A nanobody against a HicA family toxin: a mutation-by-mutation account of the interface

The surface covered by this binder is built largely from one target helix, where Glu77, Glu80 and Val81 face the nanobody. Arg21, on a second helix, lies at one edge, and a loop containing Asp43, Gly44 and Arg45 lies at another. It is a mixed surface: acidic side chains dominate the helix, basic ones sit at both edges, and there is only a little exposed greasy area. The target is the HicA family toxin of a type II toxin-antitoxin system from Mycobacteriales, and the binder is a nanobody of 117 residues. The structures and the binding outcomes described here were all computed by a structure prediction model, and none was measured. Residues are numbered sequentially along each chain.

Target sequence: MGDGEFPSLKATKLLQILKKRLGYTVVKGSRKGGGSHCDLVADGRKKIRWAFHNKVSVPPRSVKSVLVDQAGLTVEEAKEVLGIV

Starting nanobody sequence: QVQLQESGGGLVQPGGSLRLSCAASGSVPIFFRMGWYRQAPGKQREPVAISFTSGPPKYAEPVKGRFTISRDNAQNKVYLQMNSLKPEDTAVYYCWLRQVGYESESWGQGTQVTVSS

Predicted complex (target, then binder):
């Protein structure tokens, strides 16, 4: 099993991790053309474009992309934040 | 922004025990690694025990089985239980904290541990 394997997560769970563990908050006032999307911001971290409906299960590649590509964590840090050893 | 205060150092005979304590205050992050480094005279500062935000702690090889790190997240404290102390454990022990995903680190002032007969 490879070290880069990520789990799927319910969107609500991933959002809670972003908020409670990484300090992200939701920014109101998304542009009109992107009305269902919102931005997440945290002091000292990159902005996240959040586009997942609450009932969606976020697939492994998207969980990784949110934490590594958007939030700017290393793979190791992302796994730590998710609670995977 | 984060202030770290160590306590519990002192002089102890070989085979003895000490318990170090570190309290974090100020702008303490929500999700952070915490732990202990040490520096003996004329040597580089080295990691001793690191408590990660999840998963087991990591220990430097010379201290495995003798030292135990633990955390009290409600009080933002970390502890180092040092058993079976040896003269080579003599060093200044520094509390350390790093917010996950940030490069900056916070350090305490250090507490002296001396193991001598």
């Amino acid at each position: 099993m490879g070290d880069g394997e990520f789990p799927s997560l319910k969107a609500t769970k991933l959002l809670q991790i972003l908020k409670k563990r990484l300090g992200y908050t939701v920014v109101k006032g998304s542009r009109k053309g992107g009305g269902s999307h919102c931005d997440l911001v945290a002091d000292g971290r990159k902005k996240i474009r959040w586009a997942f409906h609450n009932k969606v299960s976020v697939p492994p590649r998207s969980v990784k992309s949110v934490l590594v590509d958007q939030a700017g964590l290393t793979v190791e840090e992302a796994k730590e934040v998710l609670g995977i050893v | 922004q984060v202030q770290l205060q160590e306590s519990g150092g002192g002089l102890v005979q070989p085979g003895g025990s000490l318990r170090l304590s570190c309290a974090a205050s100020g702008s303490v992050p929500i999700f952070f690694r915490m732990g202990w480094y040490r520096q003996a005279p004329g040597k580089q500062r080295e990691p001793v025990a690191i408590s990660f935000t999840s998963g087991p702690p990591k220990y430097a090889e010379p201290v495995k089985g003798r030292f135990t790190i633990s955390r009290d997240n409600a009080q933002n404290k970390v502890y180092l239980q040092m058993n079976s102390l040896k003269p080579e454990d003599t060093a200044v022990y520094y509390c350390w904290l790093r917010q996950v995903g940030y490069e900056s680190e916070s350090w305490g002032q250090g507490t002296q541990v001396t193991v001598s007969s």

In the starting design, all three binding loops contributed. From CDR1, Phe31 packed on target Arg21 and Val81, while Arg33 formed a salt bridge with Glu80. From CDR2, Phe52 packed on Glu80, Thr53 hydrogen-bonded to it through both backbone and side chain, and the Ser54 side chain bonded to its backbone. From CDR3, the backbones of Val100 and Gly101 bonded to target Arg45 and Glu77 respectively, Val100 also packed on Glu77, and Tyr102 lay over Asp43, Gly44 and Arg45, with its side chain bonded to the backbone of Asp43. This design was the first baseline.

The first variant carried Thr53Ser/Gly55Pro, both in CDR2. Thr53 packed on target Glu80 and made the two hydrogen bonds just described, while Gly55 came only marginally close to Val85. The predicted effect was neutral, and the baseline stayed as it was. The model did not place either new residue reliably, so there are no contacts from which to explain the result.

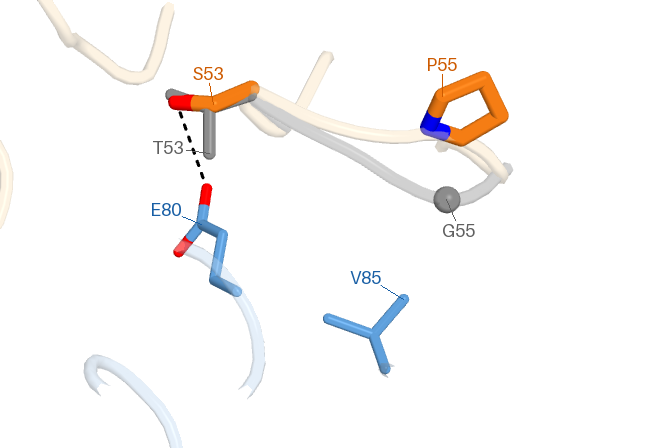
Close-up of Thr53Ser/Gly55Pro near target Glu80 and Val85, with the old side chains in gray, the new ones in orange and the target's residues in blue. Dashes in these pictures mark polar contacts in a single prediction; some don't hold up in repeat predictions, and the text doesn't count them.

The next variant changed Gly55 alone, as Gly55Trp. The glycine had no side chain to offer and made only that marginal approach to target Val85. This mutation was computed to be favorable, and the variant became the new baseline. Trp55 packed on Glu76, Lys79, Glu80 and Ile84 of the target, and its side chain hydrogen-bonded to the backbone of Ile84. Phe31 and Arg33 gained packing on Glu80, while Phe52 lost its packing there and Thr53 lost both of its hydrogen bonds. The likely reason for the net gain is that a broad aromatic side chain covered a stretch of the target that glycine had left almost untouched.

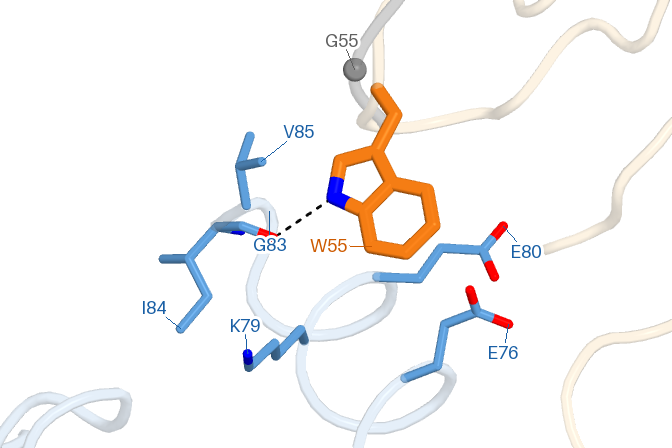
Close-up of Gly55Trp with target residues Glu76, Lys79, Glu80, Gly83, Ile84 and Val85.

Ser54Leu/Tyr102Ile followed, pairing a CDR2 mutation with one in CDR3. The Ser54 side chain was hydrogen-bonded to the backbone of target Glu80. Tyr102 packed on Gly44 and Arg45, and its side chain bonded to the backbone of Asp43. Computed binding went up by a large margin, and this variant became the baseline. Leu54 now packed on Gly83, and Ile102 kept the packing on Gly44 and Arg45 without the hydrogen bond to Asp43. Elsewhere, Phe52 and Val100 packed on Glu80, and Trp55 reached Gly83. Two polar side chains had given way to greasy ones, and the extra nonpolar packing probably outweighed the lost hydrogen bonds. The two mutations were made together, so the gain cannot be divided between them.

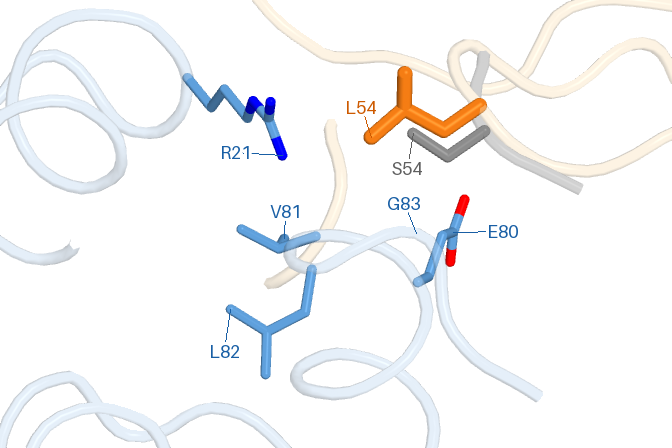
Close-up of Ser54Leu with target residues Arg21, Glu80, Val81, Leu82 and Gly83.

Ile30Gly/Thr53Asn came next. Ile30, in CDR1, packed on target Arg21, whereas Thr53 no longer had a steady partner on the target. The pair was computed to be favorable, and the variant was carried forward as the baseline. Gly30 kept only light contact with Lys20, Arg21, Leu22 and Gly23, and Asn53, like the threonine before it, had no steady contact. The clearer changes were in the neighbors: the Phe31 backbone now hydrogen-bonded to the backbone of Arg21, and Val100 packed on Val81, although Phe31 gave up its packing on Glu80. Removing the bulk of Ile30 may have made room for that backbone bond, but a contribution from Asn53 cannot be excluded.

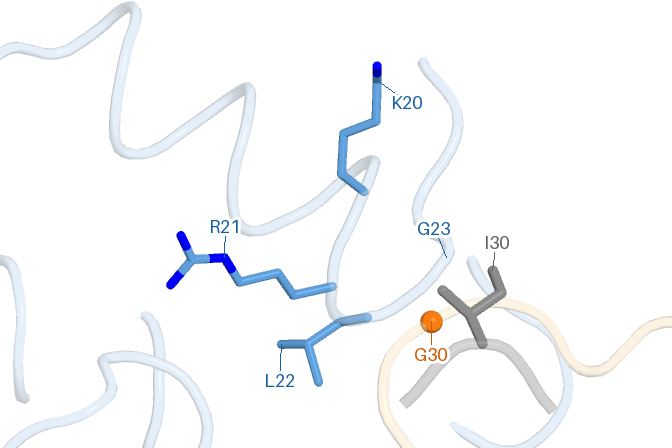
Close-up of Ile30Gly with target residues Lys20, Arg21, Leu22 and Gly23.

The following variant combined Gly30Asp/Leu54Met. Gly30 lay lightly against Lys20 through Gly23 of the target, and Leu54 packed on Gly83. Computed binding went down sharply, so the baseline was kept. Asp30 approached only Lys20, and loosely, while Met54 packed on both Arg21 and Gly83. Phe31 regained its packing on Glu80 but lost the backbone hydrogen bond to Arg21. An acidic residue near two basic ones might have been expected to help, so charge alone does not account for the loss. The missing backbone bond is a plausible cause, though either mutation could have been behind it.

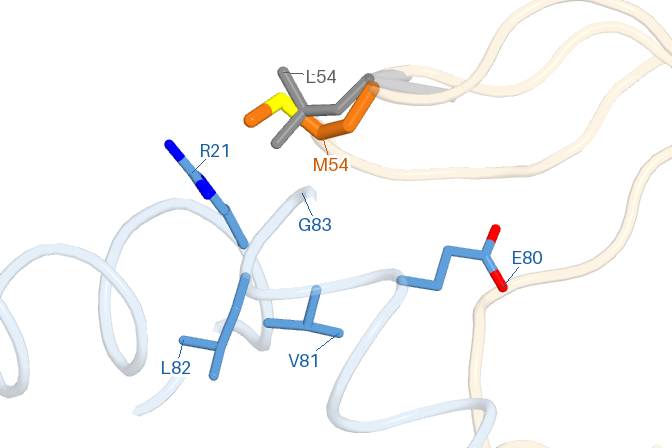
Close-up of Leu54Met with target residues Arg21, Glu80, Val81, Leu82 and Gly83.

Phe52Tyr tested a single CDR2 position, where the phenylalanine packed on target Glu80. The predicted effect was close to nil, and the baseline did not change. Tyr52 packed on Glu80 just as the phenylalanine had. The aromatic ring was preserved and the added hydroxyl found no partner on the target, which is consistent with so small an effect.

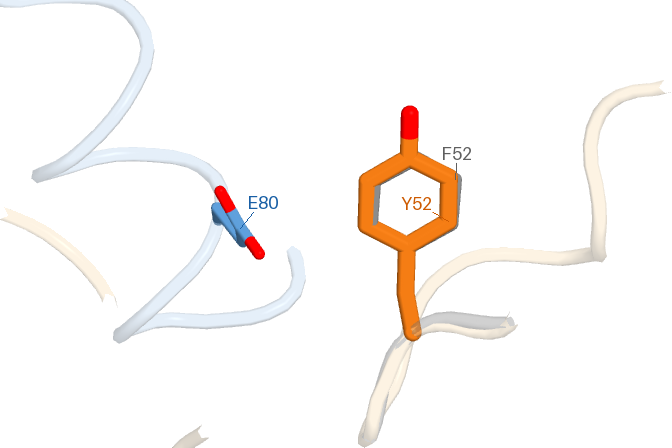
Close-up of Phe52Tyr with target Glu80.

Arg33Tyr/Leu54Phe changed CDR1 and CDR2 together. Arg33 packed on target Glu80 and formed a salt bridge with it, and Leu54 packed on Gly83. The combination was computed to be strongly unfavorable, leaving the baseline in place. Tyr33 made only slight contact with Glu77 and Glu80. Phe54 packed on Arg21, Glu80 and Gly83, and the backbones of residues 53, 54 and 55 all hydrogen-bonded to Glu80, as did the Asn53 side chain. Against those gains, Trp55 lost its packing on Gly83 and Val100 lost its packing on Glu80. Loss of the positive charge opposite Glu80 is a likely contributor, but the variant does not separate it from the effect of Phe54.

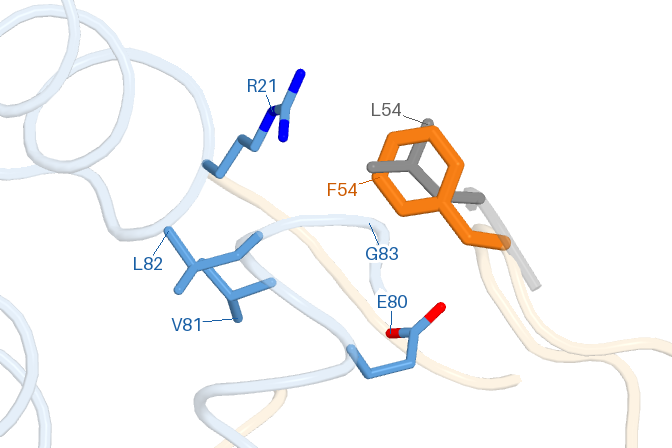
Close-up of Leu54Phe with target residues Arg21, Glu80, Val81, Leu82 and Gly83.

In Trp55Leu/Gly101Asn, the CDR2 tryptophan was replaced along with a CDR3 glycine. Trp55 packed on Glu76, Lys79, Glu80 and Gly83 of the target and hydrogen-bonded to the backbone of Ile84, while Gly101 lay loosely near Arg45, Leu73 and Glu77. Computed binding fell by a large margin, and the baseline stood. Neither new residue was placed with confidence, so the contacts give no direct explanation. Leucine is smaller than tryptophan and cannot form its side-chain hydrogen bond, which may be part of the reason, but Asn101 could equally have contributed.

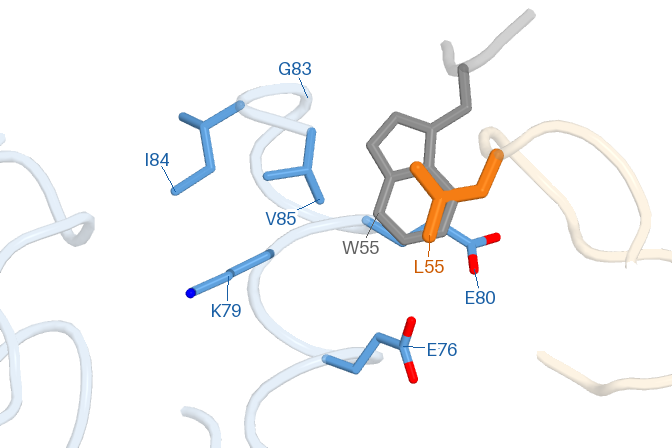
Close-up of Trp55Leu with target residues Glu76, Lys79, Glu80, Gly83, Ile84 and Val85.

Phe31Tyr/Gly101Leu joined a CDR1 mutation to one in CDR3. Phe31 packed on target Arg21 and Val81 and shared a backbone hydrogen bond with Arg21, and Gly101 again had only loose contact with Arg45, Leu73 and Glu77. The pair was computed to be strongly unfavorable, and the baseline remained. The model gave no trustworthy position for either side chain. On this evidence alone, the loss could not be assigned to one mutation or the other.

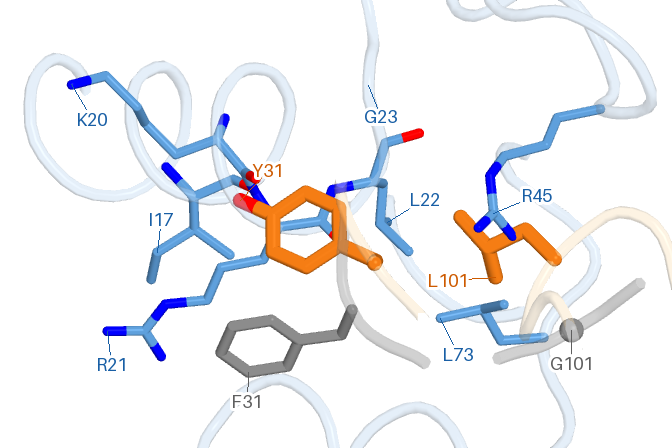
Close-up of Phe31Tyr/Gly101Leu, laid onto the earlier design's pose, with target residues Ile17, Lys20, Arg21, Leu22, Gly23, Arg45 and Leu73.

Phe52Ile returned to the CDR2 position that packed on target Glu80. Computed binding went down, and the baseline was unchanged. Ile52 still packed on Glu80, and the Asn53 side chain gained a hydrogen bond to the same residue, but Trp55 lost its packing on Gly83 and Val100 lost its packing on Glu80. Isoleucine is greasy but lacks the flat ring that phenylalanine and tyrosine share, and this may be why it was the poorer substitute.

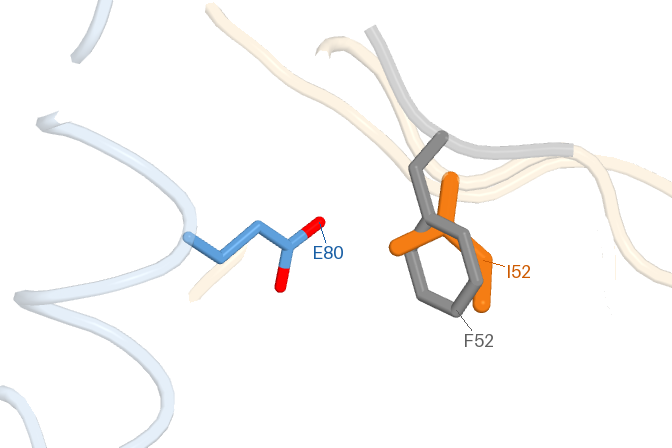
Close-up of Phe52Ile with target Glu80.

Phe31Tyr was then modelled alone. The phenylalanine it replaced packed on target Arg21 and Val81 and held the backbone hydrogen bond to Arg21. This time the predicted effect was negligible, and the baseline was retained. Tyr31 kept the backbone bond and the packing on Arg21, and added a side-chain hydrogen bond to Arg21, but it no longer packed on Val81. The polar gain may roughly have offset the nonpolar loss. The result also suggests that the large drop seen with Phe31Tyr/Gly101Leu came from Leu101, or from the two mutations acting together, rather than from Tyr31 itself.

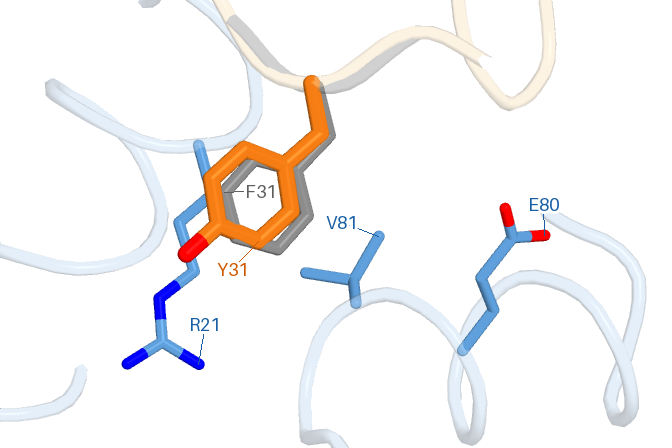
Close-up of Phe31Tyr with target residues Arg21, Glu80 and Val81.

Arg33Lys/Val100Tyr altered two residues that both met target Glu80. Arg33 packed on it and formed a salt bridge with it. Val100 packed on Glu77, Glu80 and Val81, and its backbone hydrogen-bonded to Arg45. The predicted effect was negative, so the baseline held. Lys33 kept the salt bridge but not the packing. Tyr100 kept the backbone bond, added Leu73 to its packing and gained a side-chain hydrogen bond to Glu80. Meanwhile Phe31 lost its packing on Val81, and Ile102 lost its packing on Gly44. The larger tyrosine may have disturbed its neighbors, but the effect of Lys33 was not isolated.

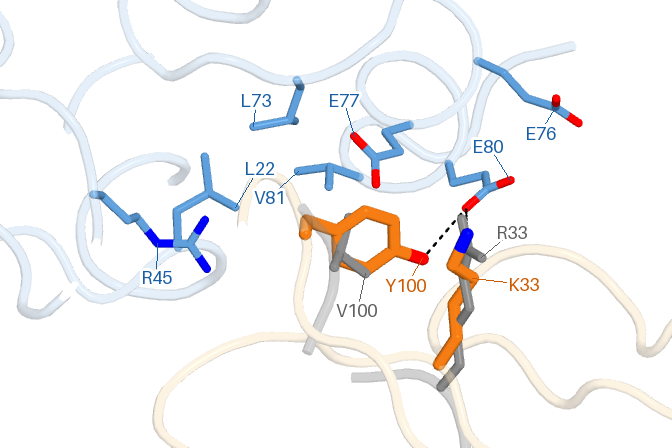
Close-up of Arg33Lys/Val100Tyr with target residues Leu22, Arg45, Leu73, Glu76, Glu77, Glu80 and Val81.

Pro29Asn/Leu54Phe placed a polar residue in CDR1 and an aromatic one in CDR2. Pro29 was only lightly in contact with target Gly23, and Leu54 packed on Gly83. Computed binding dropped by a large margin, and the baseline was kept. Asn29 made the same light contact as the proline. Phe54 packed on Arg21 and Gly83, while Phe52 lost its packing on Glu80 and Trp55 lost its packing on Gly83. Trp55 had also let go of Gly83 in the earlier variant with Phe54, so the bulkier ring may crowd the tryptophan, although each time a second mutation was present.

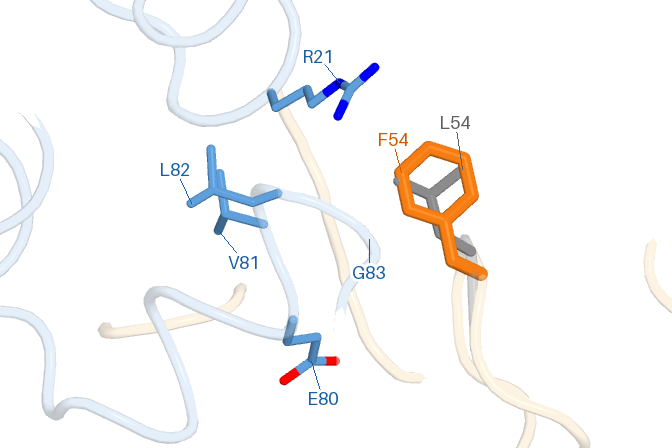
Close-up of Leu54Phe with target residues Arg21, Glu80, Val81, Leu82 and Gly83.

Phe31Trp put a larger aromatic residue at the CDR1 position that packed on target Arg21 and Val81. It was computed to be unfavorable, and the baseline stayed. Trp31 reproduced every contact of the phenylalanine, including the backbone hydrogen bond to Arg21, so the contacts do not explain the loss. The extra size may simply have fitted less well.

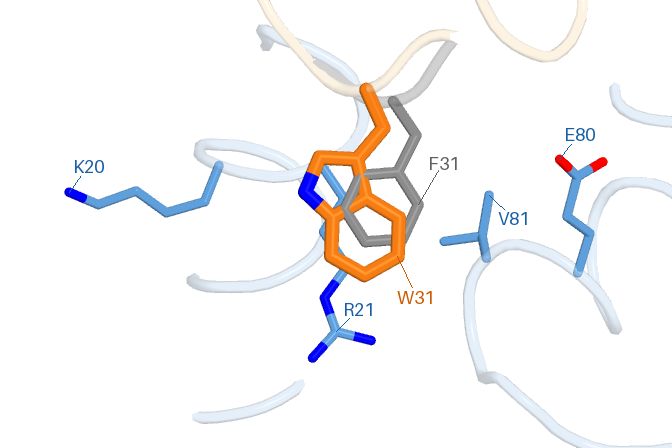
Close-up of Phe31Trp with target residues Lys20, Arg21, Glu80 and Val81.

Gly30Ser/Leu54Met revisited two positions in CDR1 and CDR2. Gly30 rested lightly against target residues Lys20 to Gly23, and Leu54 packed on Gly83. The predicted effect was negative, and the baseline was not replaced. The Ser30 side chain hydrogen-bonded to the backbone of Lys20, and Met54 packed on Arg21 and Gly83. Phe31 gained packing on Glu80 but lost its backbone bond to Arg21, and Val100 lost its packing on Val81. That backbone bond had also vanished with Gly30Asp/Leu54Met, which makes its loss a reasonable suspect, but both variants changed the same two positions.

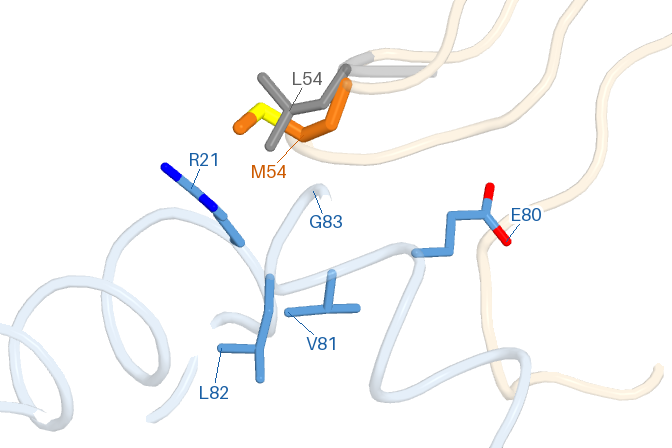
Close-up of Leu54Met with target residues Arg21, Glu80, Val81, Leu82 and Gly83.

Phe31Asp/Val100Lys introduced a charge in CDR1 and another in CDR3. Phe31 packed on target Arg21 and Val81 and held the backbone bond to Arg21, while Val100 packed on Glu77, Glu80 and Val81 and bonded to Arg45 through its backbone. Computed binding went down steeply, and the baseline remained in force. Neither new side chain was placed with confidence. Both of the nonpolar residues that had packed on Val81 were now charged, and the loss of that greasy contact is a likely cause, though the share of each mutation is unknown.

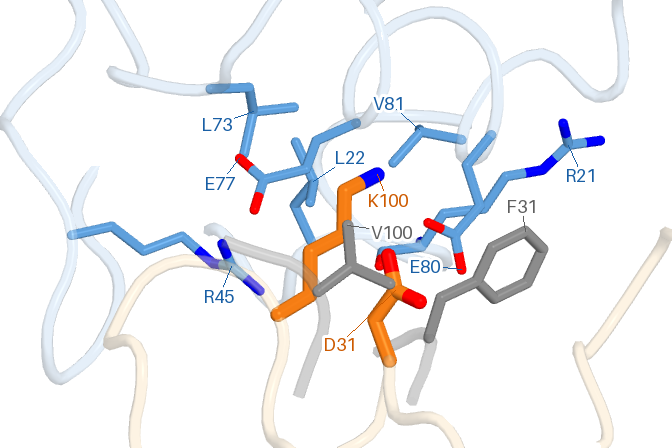
Close-up of Phe31Asp/Val100Lys, laid onto the earlier design's pose, with target residues Arg21, Leu22, Arg45, Leu73, Glu77, Glu80 and Val81.

Ile102Leu exchanged one greasy CDR3 residue for another of equal size, at a position that packed on target Gly44 and Arg45. The predicted effect was essentially flat, and the baseline did not move. Leu102 packed on the same two residues, as might be expected of so similar a side chain.

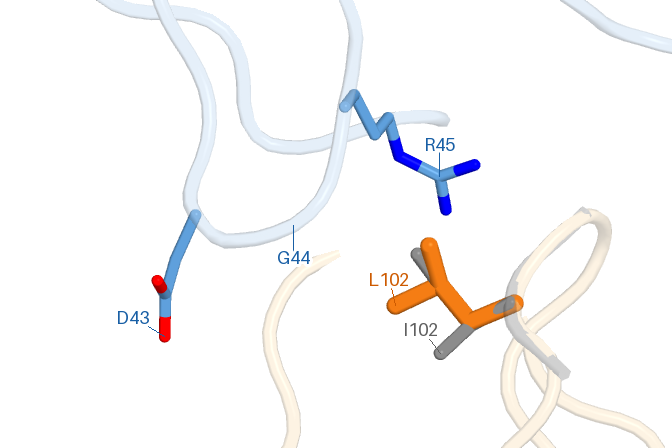
Close-up of Ile102Leu with target residues Asp43, Gly44 and Arg45.

Phe52His again changed the CDR2 residue that packed on target Glu80. Computed binding was practically unaltered, and the baseline was kept. His52 hydrogen-bonded to Glu80 in place of the packing. The polar contact probably made up for the packing that was lost.

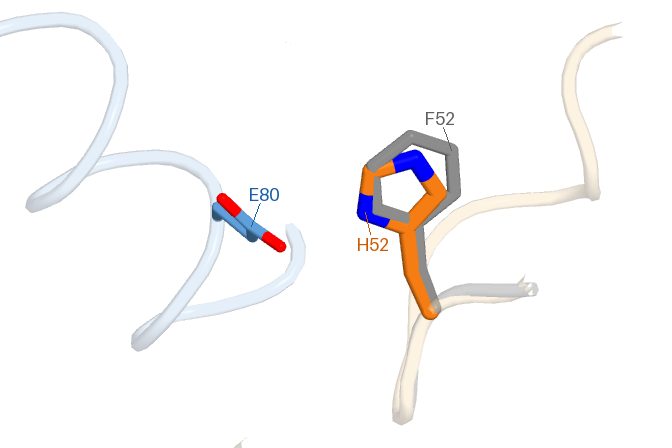
Close-up of Phe52His with target Glu80.

The best design overall was therefore the variant that added Ile30Gly/Thr53Asn to Gly55Trp and Ser54Leu/Tyr102Ile. Its predicted binding was far better than that of the starting nanobody, and its interface was modelled with confidence.

Best nanobody sequence: QVQLQESGGGLVQPGGSLRLSCAASGSVPGFFRMGWYRQAPGKQREPVAISFNLWPPKYAEPVKGRFTISRDNAQNKVYLQMNSLKPEDTAVYYCWLRQVGIESESWGQGTQVTVSS

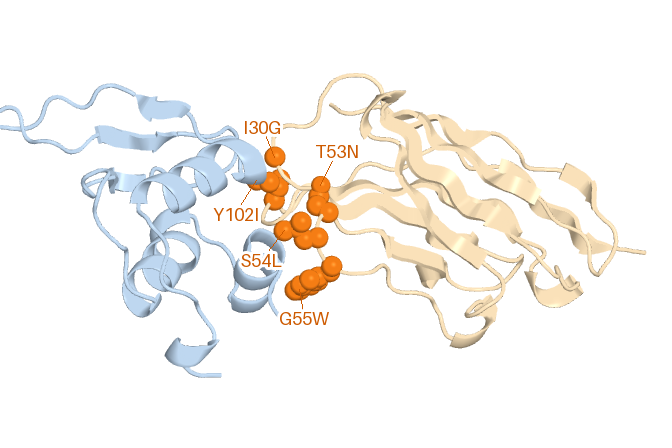
The whole final complex, with the target in pale blue, the binder in pale orange and the side chains that differ from the start shown as orange spheres.

Taken together, the predictions favor a binder that lays nonpolar and aromatic side chains along the target helix from Glu76 to Val81 and the loop just after it, with a positive charge held opposite Glu80. The clearest single lesson is at binder position 55, where tryptophan in place of glycine was favorable by itself. Position 54 appears to suit leucine, since methionine and phenylalanine appeared only in weaker variants, though always beside a second mutation. At position 52 an aromatic ring is favored: phenylalanine, tyrosine and histidine were nearly equivalent, and isoleucine was worse.

In CDR1, position 31 accepts phenylalanine or tyrosine, while tryptophan was worse and aspartate appeared only in a much weaker pair. Arginine is the safest choice at position 33, since both variants that replaced it lost ground, although neither tested it alone. Glycine at position 30 accompanied a gain, and the variants with aspartate or serine there were worse, again with a partner mutation. In CDR3, valine at position 100 packs on the helix while its backbone bonds to target Arg45, and the variants with tyrosine or lysine there fell back. Position 102 takes isoleucine or leucine equally well against Gly44 and Arg45.

The predictions advise against shrinking Trp55, adding a side chain at Gly101 or placing charge at positions 31 and 100, with the caution that most of these changes were modelled only in pairs. They also show that more contacts do not guarantee a better design: several weaker variants gained hydrogen bonds or packing at the mutated residue while neighboring residues lost theirs.